Q: A phenylalanine on a target helix meets the binder's last helix, beside a hydrophobic stretch of strands. The target is V-type ATP synthase subunit F from the Parcubacteria group, and the binder is a 91-residue minibinder.

Target sequence: MKLAILGSQNSTLGFKAIGFDVFSDLTKINLDDYGILFIAEDWAEKFYKEINEISTRTLPAIITLPTAQGATKESLKNLKKIIEKAVGSDILKLE

Starting binder: SSPDEELKKIMEEIEEKVEKGEKPTDEQLERFLKLMFKAKDGKDVAVELYLEVAGSEKAAEKLREALIKMVKEGRPKEAQILASIFFYALQ

Structure prediction before any mutation:
């Protein structure tokens, strides 16, 4: 079962490095290949009708990802450590 | 209190639940995600998490397996949060 992400090329291309198929055009996606389709929030708004039709299917599951309003820049080692531990522990507990 | 302080607090709450073998609630996960977008260092943390996973084929496979498992077990909110971290890192 494969994973896909739909959004702008700049925001999604790096998902290839973690093994996702990436798309910027919904019509290019063979839905039968995927168990989950992640969709950038702004793409979900643009393709509202098409996504509603897809969600009547058993697969893929549709998960919308919020678009960040902007990046903040600062280094806080302690905050990074806490986030990494919480997220990493959650992943490990799922196994 | 600041978004950075609130982020630290929600992460401590989640960590305590995970240490007890419990799952965070959907409310806790939603608040964690919103605070990560507001905190000053949230982007840098997201980038480091992404690089750890992208730098290891084994870690990337575990991530994909975890996402599929979360959705199959009726926990799409956890899958959303985890994927949103990497999406944020790449923006």

What kind of evidence is there?

A: All structures and binding effects are computed, and none has been tested experimentally. Each variant carries substitutions in the binder and is compared with the reference, the best design so far.

Q: Take E48D+L67P+P76A+F87V. Binder Leu67 rests on target Leu3, Phe20 and Phe38, and Phe87 on target Ser11, Phe15, Ala40, Leu65 and Pro66. Glu48 and Pro76 only graze the target. How does binding change?

A: Predicted binding erodes sharply, and no reliable pose emerges. Proline may distort helix 4, but the substitutions cannot be separated here.

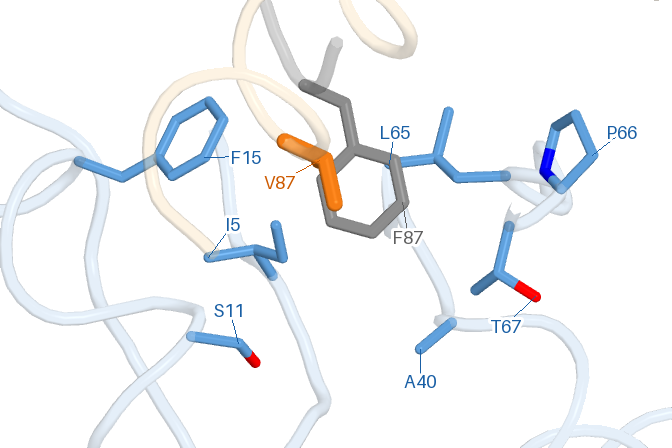
F87V near target Phe15, Leu65 and Pro66, with the old side chain gray, the new one orange and target residues blue. Here and below, any dashes link polar atoms that lie close in one sampled model; a bond that most other predictions lack is treated as absent in the text.

Q: Binder Pro76, in helix 5, brushes target Ile63. Is P76I favourable or unfavourable?

A: Neither; it looks neutral in the prediction. Isoleucine settles against Ile63 and the pose shifts, apparently for no net gain.

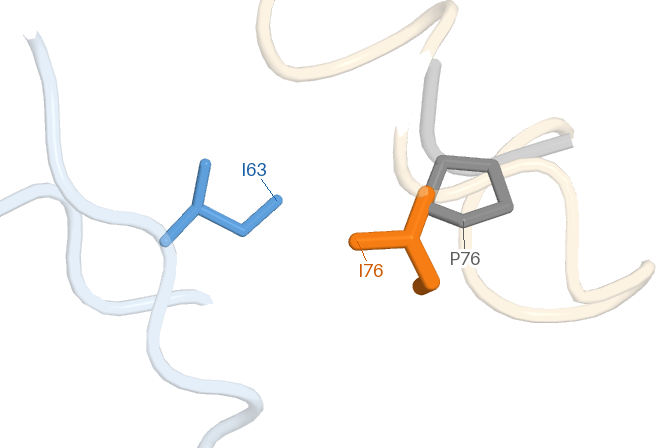
P76I beside target Ile63.

Q: Binder Leu67 lies on its hydrophobic patch, and Leu82 skims target Val87. Does binding rise after L67T+L82P?

A: No, it is predicted to fall steeply, with no dependable pose. Threonine offers less nonpolar surface and proline could break helix 5; either might be responsible.

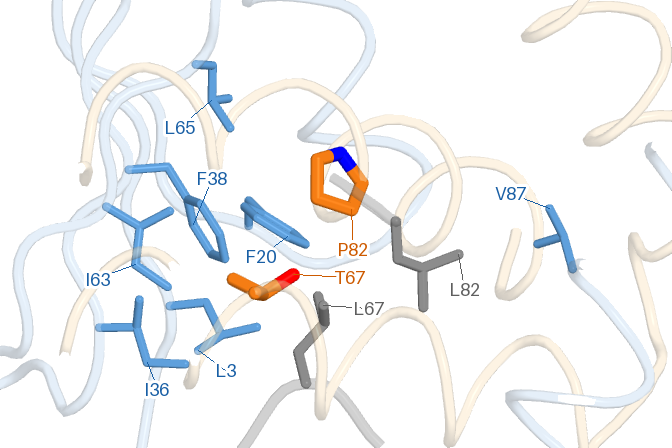
L67T+L82P with target Leu3, Phe20, Phe38 and Val87.

Q: Binder Leu33 touches target Pro66, while Gln91 lightly meets target Ser11 and Pro66 through Ala68. Does L33W+Q91F disrupt association?

A: No, modelled association is about the same. In a shifted pose, tryptophan reaches target Leu79, Lys80 and Ile83, and phenylalanine lies against target Ser11, Thr67 and Ala68. The added bulk seems merely tolerated.

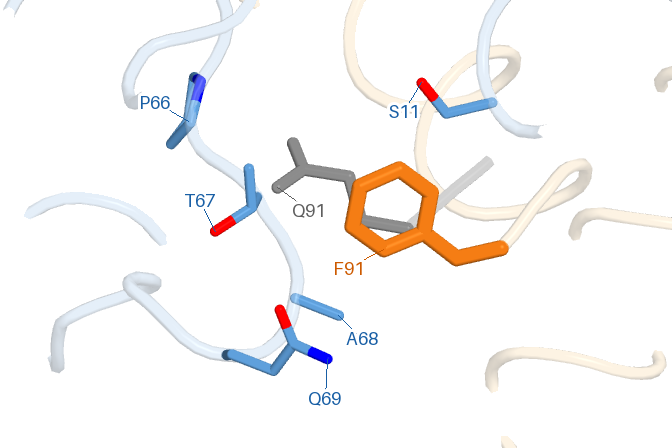
Q91F near target Ser11, Thr67 and Ala68.

Q: Binder Ile68, in helix 4, contacts target Met1 and Leu3; Glu78 has no lasting contact. Does I68F+E78D tend to improve or spoil binding?

A: It tends to improve predicted binding, and becomes the reference. The pose adjusts, and Phe68 covers target Met1, Lys2, Leu3, Gly35 and Ile36, while binder Leu67 leaves Leu3. Asp78 stays off the target. The broad ring plausibly suits this strand surface, though neither substitution is tested alone.

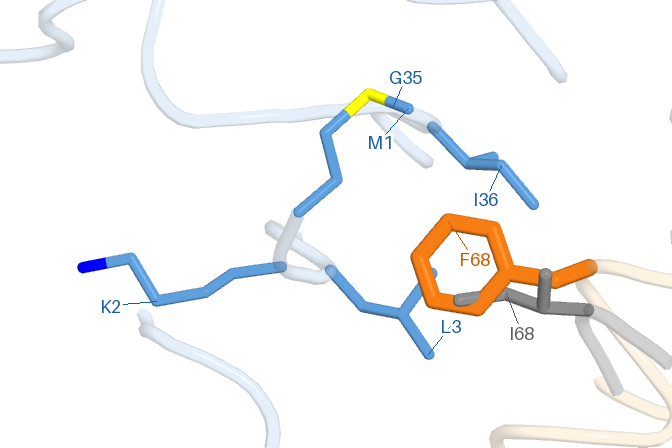
I68F against target Met1, Lys2, Leu3, Gly35 and Ile36.

Q: Binder Arg64 lies along target Leu3 and Gly19 and hydrogen-bonds to the backbone of target Ile18. Binder Phe87 holds its patch, now including target Thr67. Would R64T+F87H lose grip?

A: Yes, its predicted grip loosens greatly. The pose moves and threonine keeps only Leu3. Histidine touches target Phe15 and Leu65 and hydrogen-bonds to the Pro66 backbone. Reduced packing at both positions may outweigh that new bond.

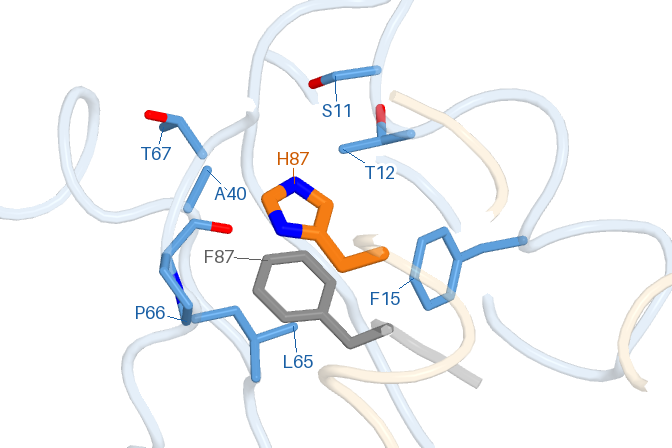
F87H near target Phe15, Leu65 and Pro66.

Q: Binder Leu67 now sits on target Phe20 and Phe38. What does L67P alone do?

A: It severely erodes predicted binding. In an altered pose, proline touches target Leu3 and Phe38 but misses Phe20, and binder Arg64 gains packing on target Ile18. Lacking a backbone NH, proline probably strains the helix. This substitution could explain the earlier four-substitution result.

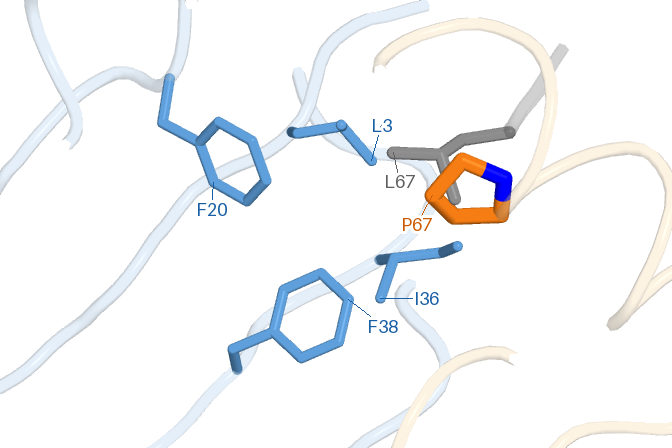
L67P among target Leu3, Phe20, Ile36 and Phe38.

Q: Binder Arg64 spans target Leu3, Gly19 and the Ile18 backbone. Is R64K favourable?

A: It looks neutral in the model. With a change of pose, lysine keeps Leu3 and hydrogen-bonds to the backbone of target Met1 instead. Another long, positively charged side chain can apparently stand in.

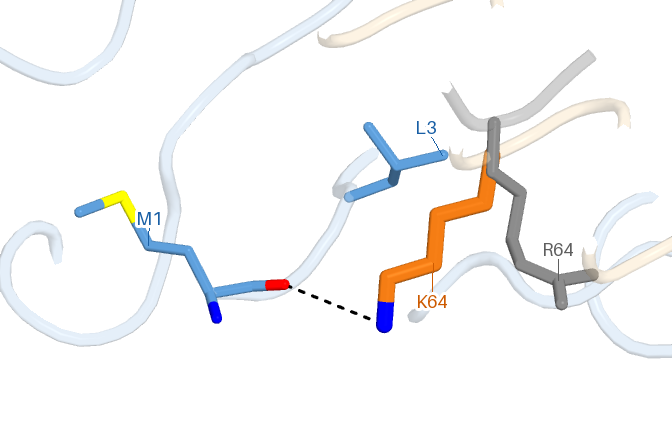
R64K beside target Met1 and Leu3.

Q: Binder Tyr50, in helix 3, touches target Gly14 and Ile18 and hydrogen-bonds to the Gly14 backbone. Does binding rise after Y50F?

A: No, predicted binding stays flat. The pose shifts and the ring retains only Ile18, suggesting that the hydroxyl is dispensable.

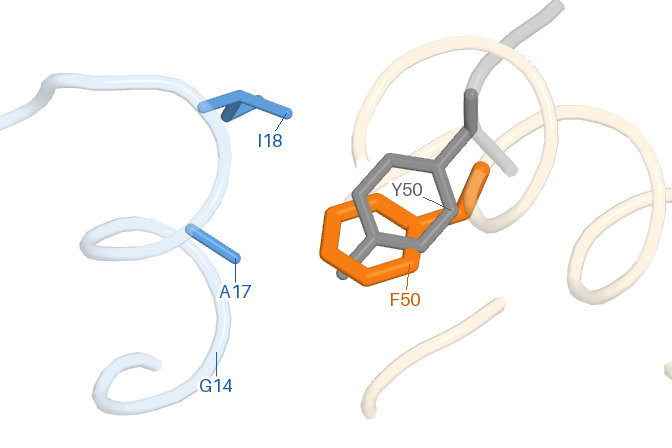
Y50F near target Gly14, Ala17 and Ile18.

Q: Binder Phe87 reaches from target Ser11 and Phe15 to Ala40 and Leu65 through Thr67. Does F87Q disrupt association?

A: No, computed association is essentially unaffected. Glutamine keeps Phe15 and Leu65 in a shifted pose, so the ring's wider coverage seems unnecessary.

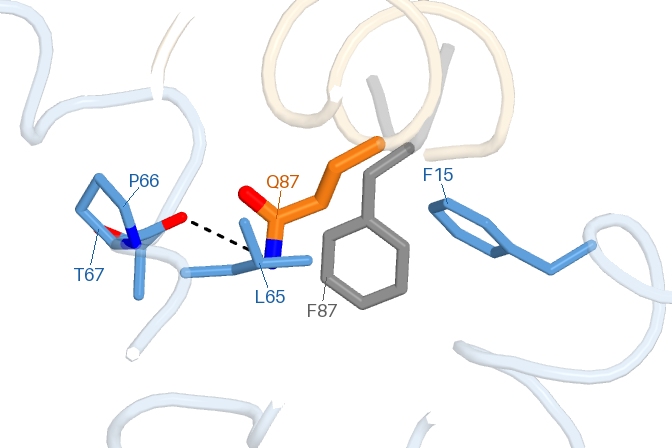
F87Q near target Phe15, Leu65, Pro66 and Thr67.

Q: Binder Leu67 meets target Phe20 and Phe38, and Ala79 just reaches target Phe38 and Ile63. Does L67Y+A79F improve or spoil binding?

A: It is predicted to spoil it badly, leaving no trustworthy pose. Two large rings may overcrowd the area around Phe38, though either could be the cause.

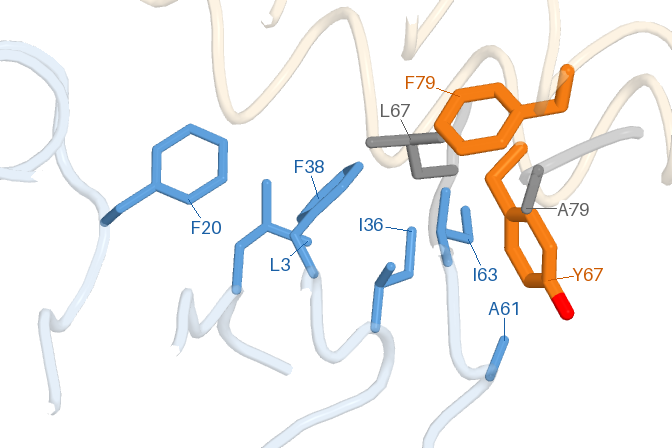
L67Y+A79F with target Phe20, Phe38 and Ile63.

Q: Binder Ala60, in helix 4, sits against target Ile18. Would A60F lose grip?

A: Yes, its modelled grip loosens. The ring touches target Ile18 and Gly19, but the pose moves. Binder Arg64 loses its Ile18 hydrogen bond and Gly19 contact, and binder Leu67 loses target Phe20. The bulk seems to wedge its neighbours away.

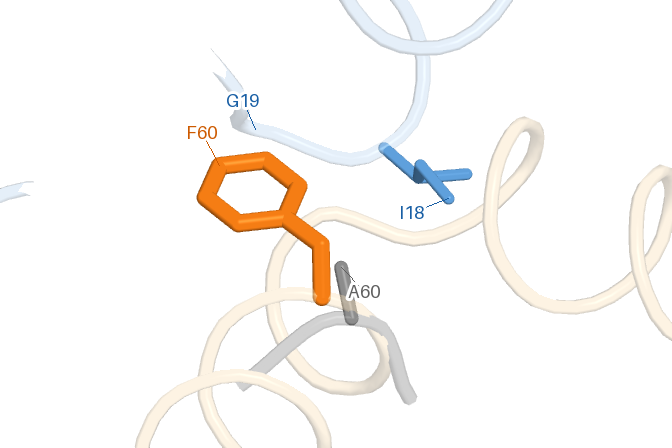
A60F against target Ile18 and Gly19.

Q: Binder Lys23, Val47 and Ser56 make no persistent contact, and Pro76 grazes target Ile63. How does K23L+V47E+S56D+P76I change binding?

A: It boosts predicted binding and becomes the reference. Of the new residues, only Ile76 contacts the target, at Ile63. As the pose shifts, binder Phe37, Ala54 and Lys77 gain target Lys80, Ala17 and Val87, respectively. P76I alone looked neutral on the starting design, so the benefit may be indirect or shared.

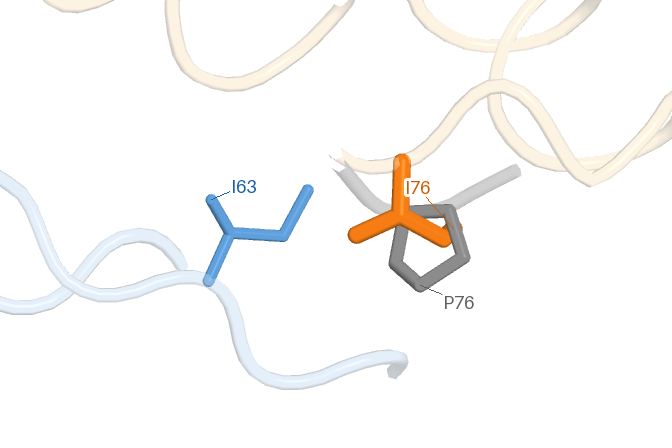
P76I next to target Ile63.

Q: Binder Arg64 retains its contacts, while Lys77 touches target Val87 and forms a salt bridge with target Asp90. Is R64Q+K77S favourable?

A: Unfavourable, by prediction. Glutamine keeps target Leu3 and Gly19 without the backbone hydrogen bond, and serine loses steady contact. Either lost polar interaction could account for the decline.

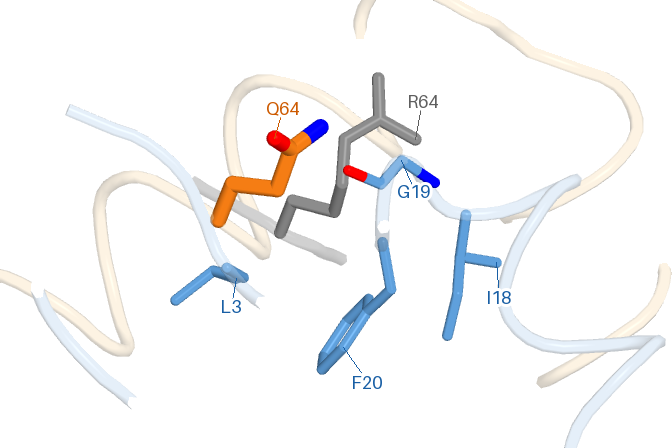
R64Q near target Leu3, Ile18 and Gly19.

Q: Binder Asp78, in helix 5, has no stable target contact. Does binding rise after D78G?

A: Yes, predicted binding rises, and this becomes the reference. Glycine makes no steady contact either, and binder Leu33 loses target Ile83. The contacts do not explain the gain.

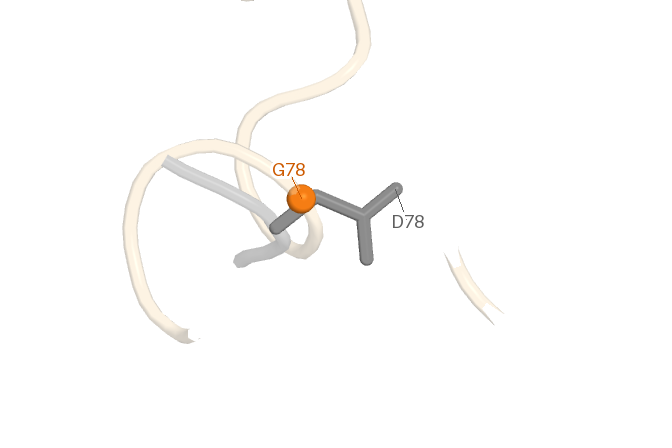
D78G, with no target residue close enough to be drawn.

Q: Binder Phe87 still covers target Ser11, Phe15, Ala40 and Leu65 through Thr67. Does F87V alone disrupt association?

A: No, predicted association holds about level, and the reference stays. Valine gives up Ser11 and Ala40 but keeps the rest, which seems sufficient.

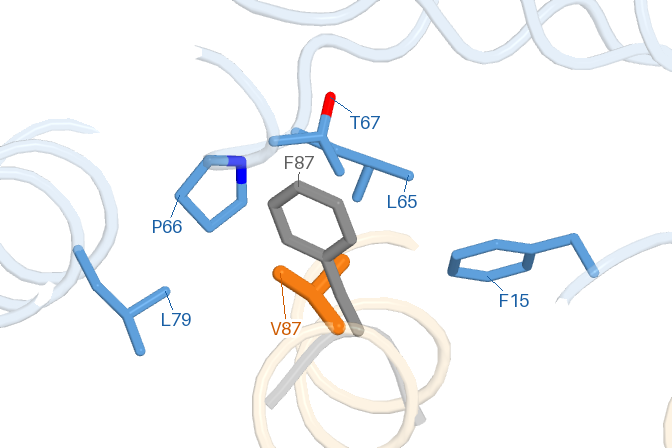
F87V near target Phe15, Leu65, Pro66 and Thr67.

Q: Which design is best overall?

A: The one carrying K23L+V47E+S56D+I68F+P76I+E78G. Its predicted binding is far better than the start's, and its interface is modelled with confidence.

Final binder: SSPDEELKKIMEEIEEKVEKGELPTDEQLERFLKLMFKAKDGKDVAEELYLEVAGDEKAAEKLREALFKMVKEGRIKGAQILASIFFYALQ

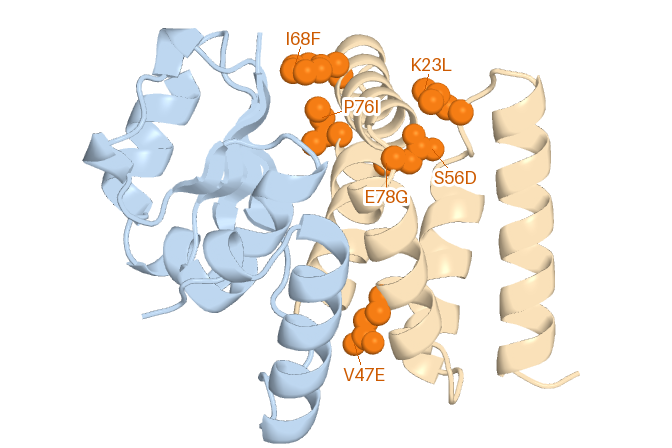
The final complex, with the target pale blue, the binder pale orange and side chains that differ from the start as orange spheres.

Q: What does this target want from a binder?

A: The predictions favour a largely hydrophobic face on intact helices. On binder helix 4, that means a small residue at 60 against target Ile18, and leucine at 67 on target Phe20 and Phe38. Position 64 suits arginine or lysine, able to reach the target backbone, and 68 probably suits phenylalanine over the target's N-terminal strand.

On binder helix 5, Ile76, Gln80, Ala83, Phe86 and Leu90 line target Ile63, Phe38, Leu65 and Phe15, though their individual value is unsettled. Glycine is preferred to aspartate at 78, for unclear reasons. Position 87 accepts phenylalanine, glutamine or valine, and position 50 in helix 3 accepts tyrosine or phenylalanine.

The predictions argue against proline at 67 and a bulky ring at 60. Less certainly, because these changes come in pairs, they also disfavour proline at 82, added rings at 67 and 79, and removing the positive charges at 64 and 77.